The starting design was a nanobody of 119 residues, directed against a DUF3870 domain-containing protein from Bacillota. It sat across strands and loops of the target, with CDR2 supplying much of the interface and CDR1, CDR3 and the framework the rest. All structures and binding effects described here were computed, and none was measured.

Target sequence: MKTSEIFISGYARLPQGITAEEMYTVMVVGMVVDKDTGLILDVECSLVTDLAKKFIKDLLVGKSLEHISEIEEALTLRYFGSARKALISAIKIAYEKYRQILSES

Starting nanobody: EVQLLESGGGEVQPGGSLRLSCAASGFSLDWRGTSWYRQAPGKQREWVSHITRHGKTYYAESVKGRFTISRDNAKNTLYLQMSSLRAEDTAVYYCARYPIKRKGSPEVWGQGTLVTVKP

Backbone model:
């Protein structure tokens, strides 16, 4: 059976800490998207807690990459975790890949 | 002319079932994926379910296991079978809102059908 689903991902660097204790440097966001509509069907991100991962998934699933500014606004208004800026950047990189895939079709 | 018409809403008791229909005209539902959305009073519209052009189905976590989306291509009609209904499912339900930026007609919404789950 053919499918219109695609997987896209993006990443952004997290600020390095001022101590030697933290070496984790990359926020990664993966998304399953219906290519025909831009609809986000599933999301996973490299946030630490399951609560934060679930909150981001619930916030983004059902939104469309065709309306990237709505996604950015939702994160800005509702997600106040320390990695918000990196998360938005990673999502925008995934969005750029989506646009590239559409243009190559 | 492109139109979507939802029907099948009504009042039900908690635990009850309803089947919503969305009849499409002016375009074919199997050409692109289609969704159900809902909007409760005083809340933002939220996504409920999606069926891809190829028939694969997806659901919001809050309705997974209780709602089933399907499509009858011969009737050009989208369905939402709702079961185990709860008070929080009370909303106006709309079919289809998807961006058709490359080749499409404007975004199309139906007028909505009200589902009320009595407390």

With each chain numbered sequentially, binder H50 hydrogen-bonded to target D34 and binder Y58 to target E5. Binder R32 and R53 engaged target D36, while framework W47 rested against target L39, V61 and G62.

The first mutant combined K to Y at position 56 with Y to W at position 58. K56 had formed a salt bridge with target E5, and Y58 had touched both E5 and L41. The predicted effect was neutral, so the starting design was retained. Y56 lay against target T3 and E5, while W58 preserved the tyrosine's contacts and added V32, suggesting that another aromatic hydrogen-bond donor could serve here.

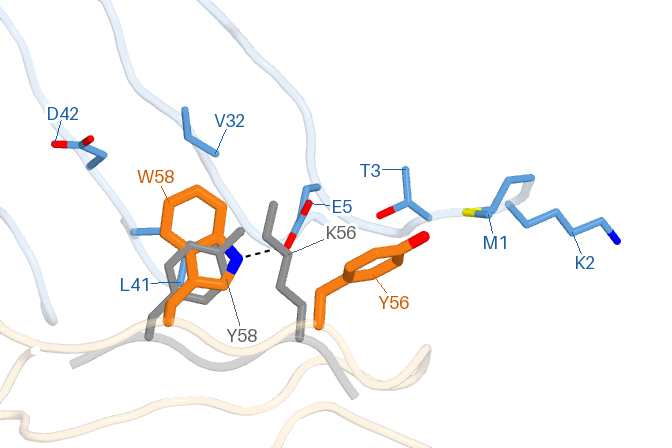
K to Y at position 56 and Y to W at position 58 near target T3, E5, V32 and L41, with old side chains gray, new ones orange and target residues blue. Here and below, any dashes link polar atoms that lie close in one sampled model; the text goes by what most predictions agree on, which may be fewer bonds.

Replacing Y with K at position 58 exchanged the ring beside target E5 and L41 for a flexible, charged chain. This was computed to be strongly unfavorable, and no reliable binding pose emerged. Although lysine can pair with glutamate, it probably could not reproduce the ring's packing.

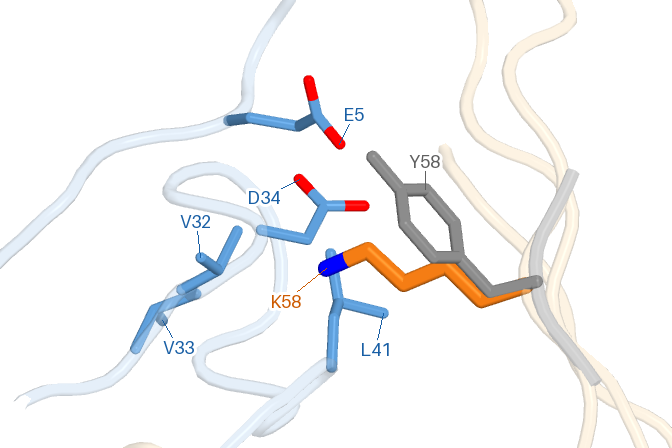
Y to K at position 58, laid onto the earlier pose near target E5, V32 and L41.

In CDR3, Y to N at position 98 altered a residue resting on target T37. The predicted effect was large and negative. The nanobody could no longer be placed with confidence, perhaps because asparagine was too short and polar to cover that surface.

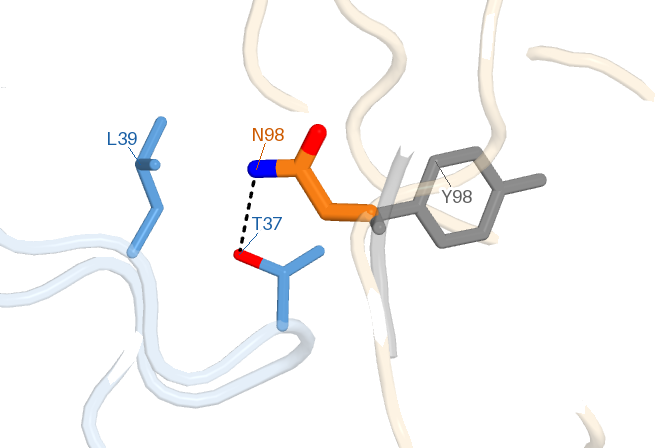
Y to N at position 98 beside target T37 and L39.

G to D at position 33 added a side chain where CDR1 grazed target D34 and T37. The mutant was computed to be highly unfavorable and had no dependable pose. Crowding was a likely cause, possibly compounded by repulsion from the target's aspartates.

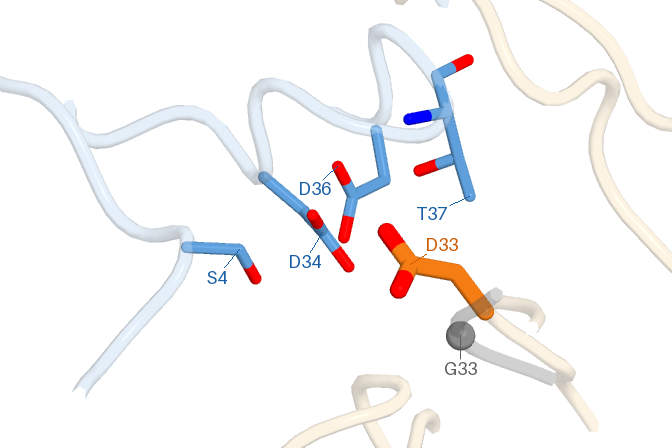
G to D at position 33, laid onto the earlier pose near target D34, D36 and T37.

T to S at position 52 removed a methyl group from a residue in light contact with target S4 and D34. The predicted effect was positive, and this became the best design so far. Serine kept those light contacts. Elsewhere, binder E107 gained a hydrogen bond to target H67, while binder H50 and K56 lost their packing against target L41 and E5, respectively. The smaller residue may have let the nanobody settle differently.

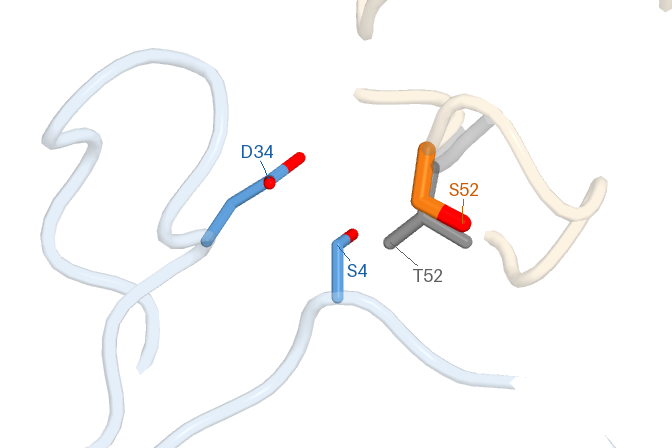
T to S at position 52 beside target S4 and D34.

With S52 in place, H to D at position 54 changed a residue lying along target K2, T3 and S4. The replacement was computed to be unfavorable. Aspartate hydrogen-bonded to T3 but left K2 and S4, and new packing elsewhere apparently did not make up for the histidine ring's broader coverage.

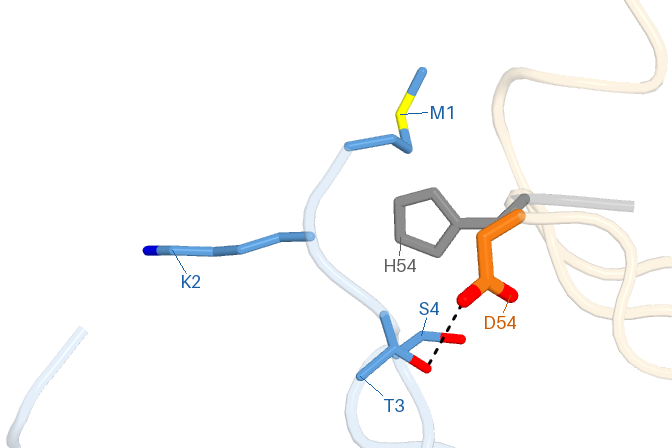
H to D at position 54 near target K2, T3 and S4.

K to F at position 56 put a hydrophobic ring in place of the lysine paired with target E5. Its predicted effect was negative. Phenylalanine only brushed target M1, T3 and E5, and the pose moved, forming other contacts but separating binder H54 from target K2 and breaking the bond to target H67. A wholly nonpolar ring may have suited this polar edge poorly.

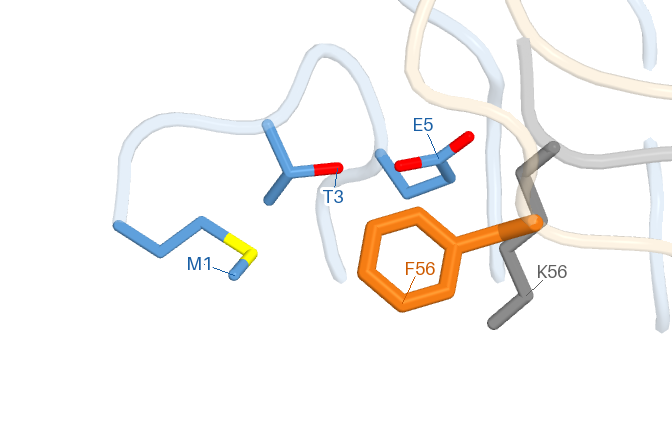
K to F at position 56 near target M1, T3 and E5.

S to R at position 52 lengthened the side chain that skimmed target S4 and D34. The result was computed to be very unfavorable, with no convincing pose. Together with the preference for serine over threonine, this suggested a space too tight for arginine, despite the nearby acidic residues.

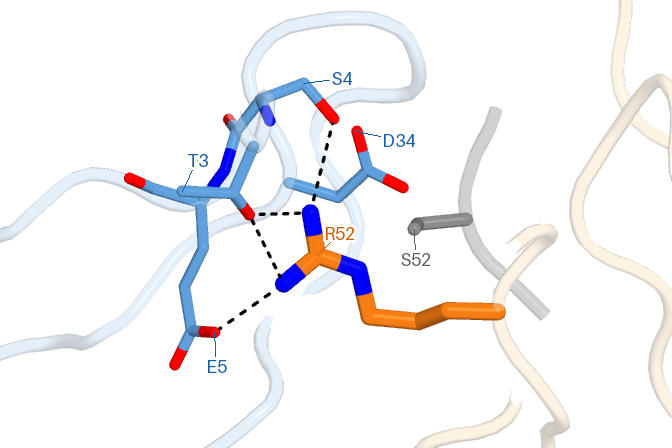
S to R at position 52 near target S4, E5 and D34.

I to N at position 100 changed a residue in marginal contact with target D36. The predicted effect was negative. Asparagine found no lasting partner, and the nanobody shifted, gaining a salt bridge from its E61 to target K57 but losing the bond to target H67. Isoleucine may have helped shape CDR3.

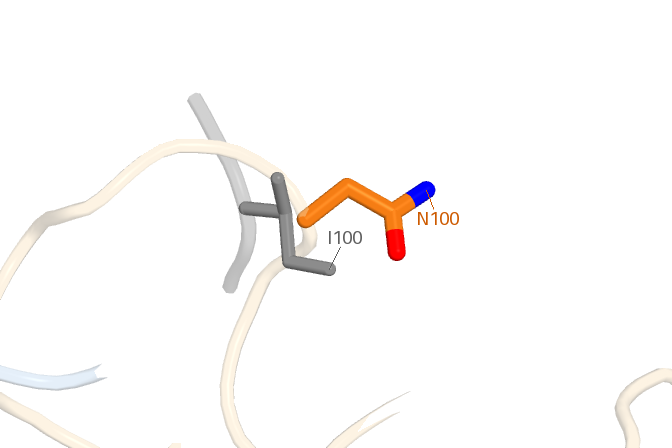
I to N at position 100, with the old binder laid onto the new pose.

Another mutant joined Y to M at position 98 with R to K at position 102. In the best design so far, Y98 lay against target T37, S64 and H67, whereas R102 just reached target L102. The pair was computed to be strongly unfavorable. No trustworthy pose remained, and this mutant alone could not show which replacement was responsible.

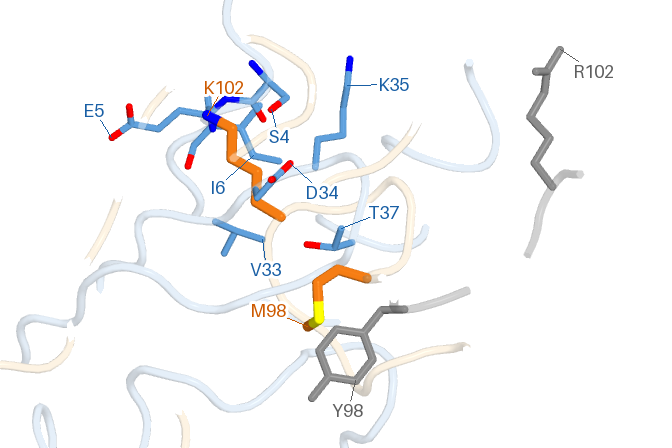
Y to M at position 98 and R to K at position 102, laid onto the earlier pose near target D34, K35 and T37.

Y to M at position 98 was then made alone, at the same contact with target T37, S64 and H67. The predicted effect was strongly negative, again leaving the pose uncertain. This replacement was therefore enough to cause a large loss. As with asparagine, the likely deficit was tyrosine's broad, rigid ring.

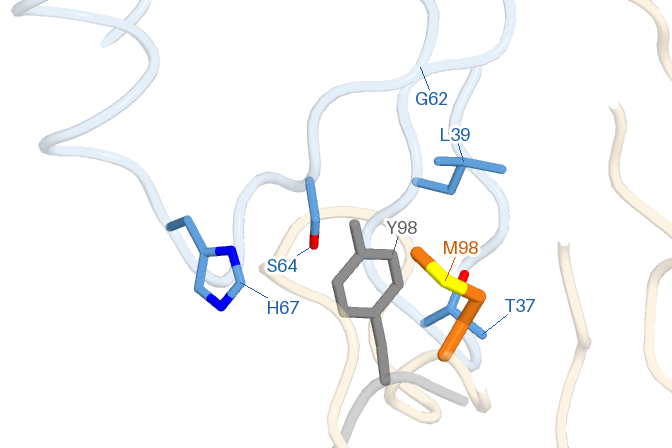
Y to M at position 98, laid onto the earlier pose near target T37, S64 and H67.

L to E at position 29 introduced a charge at a CDR1 site with no persistent target contact. It was computed to be favorable and was carried forward with S52. Glutamate made no stable contact either, although binder E107 now packed against target H67. The contacts offered no direct explanation for the gain.

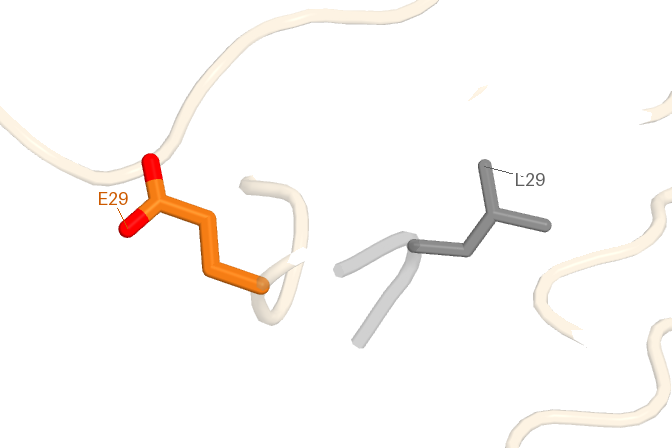
L to E at position 29, with the old binder laid onto the new pose.

K to H at position 103 altered a CDR3 residue that also lacked a regular target partner. The prediction was essentially unchanged, and lysine was retained. Histidine likewise stayed unengaged, consistent with a position that contributed little.

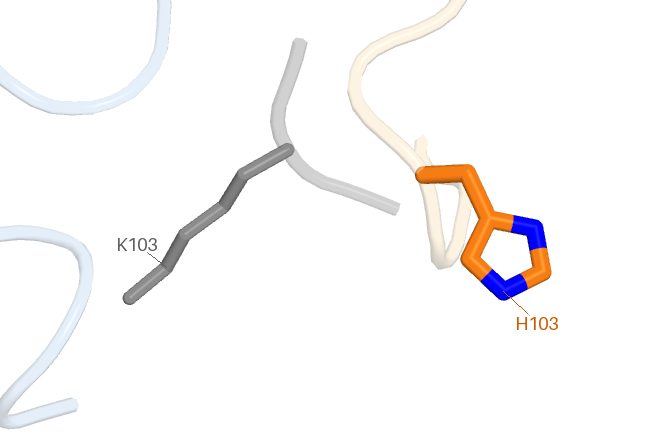
K to H at position 103, with the old binder laid onto the new pose.

T to S at position 34 was paired with K to N at position 56. T34 had no sustained target contact, while K56 held its salt bridge to target E5. The predicted effect was large and positive, making this the best design so far. S34 remained off the target, N56 lightly touched target K2 and T3, and framework Q44 gained a hydrogen bond to target R78. The salt bridge was evidently dispensable in this setting, but neither replacement could be credited separately.

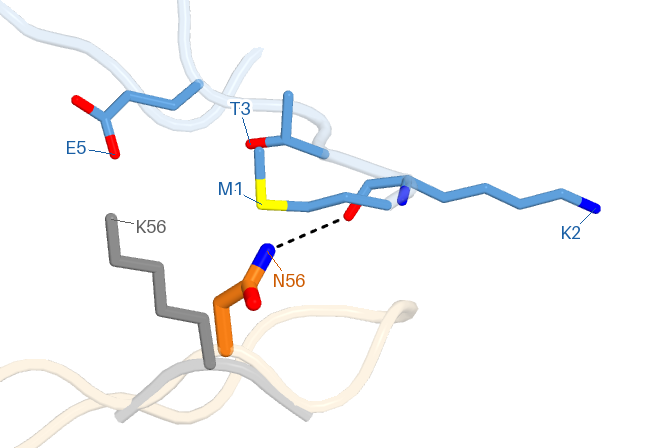
K to N at position 56 near target K2, T3 and E5.

On that background, H to A at position 50 truncated a residue that hydrogen-bonded to target D34 and pressed against T37 and L39. This was computed to be highly unfavorable. Alanine kept only T37, and the nanobody moved, trading framework contacts with target V61, G62 and R78 for others with H67 and E70. Histidine probably anchored the pose by combining a directional bond with packing.

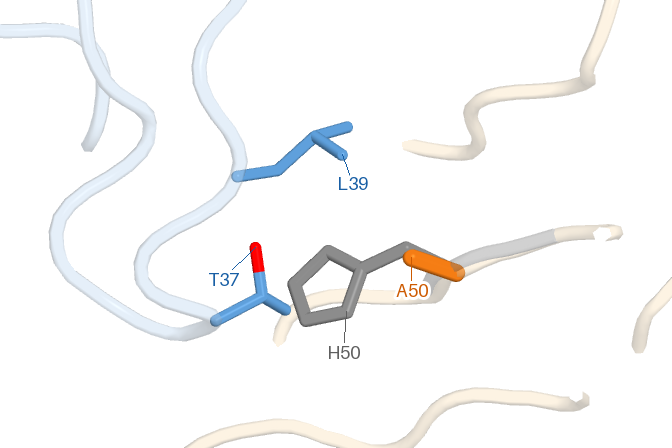
H to A at position 50 near target T37 and L39, with the old binder laid onto the new pose.

G to L at position 33 placed a branched side chain where glycine just met target T37. The predicted effect was strongly negative. Leucine made no consistent contact, and in the altered pose binder R32 lost target D36 and E66, although binder R53 gained a salt bridge to D36. Since both aspartate and leucine fared badly, limited space or a backbone shape requiring glycine seemed likelier than charge alone.

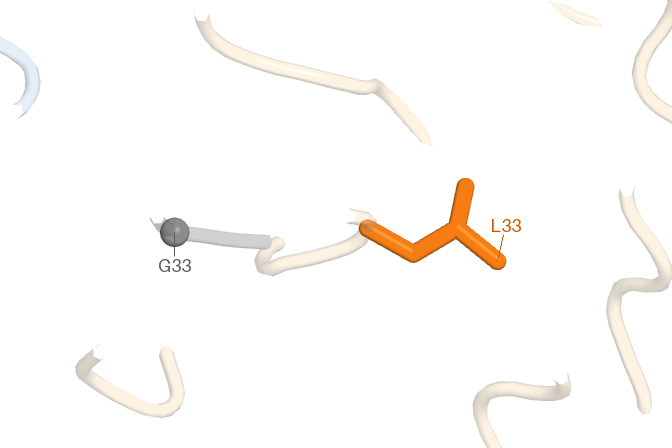
G to L at position 33, with the old binder laid onto the new pose.

The best design overall carried L to E at position 29, T to S at positions 34 and 52, and K to N at position 56. It was computed to be far more favorable than the start, with a confidently predicted interface.

Final nanobody: EVQLLESGGGEVQPGGSLRLSCAASGFSEDWRGSSWYRQAPGKQREWVSHISRHGNTYYAESVKGRFTISRDNAKNTLYLQMSSLRAEDTAVYYCARYPIKRKGSPEVWGQGTLVTVKP

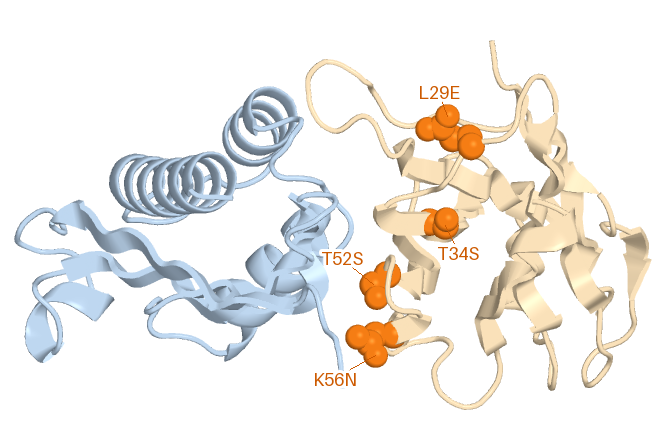
The whole final complex, with the target pale blue, the binder pale orange and side chains that differ from the start as orange spheres.

Against this target, the predictions favored a core of ring-bearing binder residues: H50 bonding to target D34, H54 covering target K2 to S4, an aromatic hydrogen-bond donor at position 58 meeting target E5 and L41, and Y98 on target T37. Around them, binder R32 engaged target D36 and E66, binder Y37 and W47 met the target loop at G62, and binder Q44 and E107 bonded to target R78 and H67, respectively, although these outer positions were never varied.

The predictions also favored glycine at position 33, serine at 52, glutamate at 29, and serine at 34 together with asparagine at 56. They disfavored removing the core rings, adding bulk at 33 or 52, and placing phenylalanine at 56 or asparagine at 100. Even beside acidic target residues, a side chain's fit appeared to matter more than an opposite charge.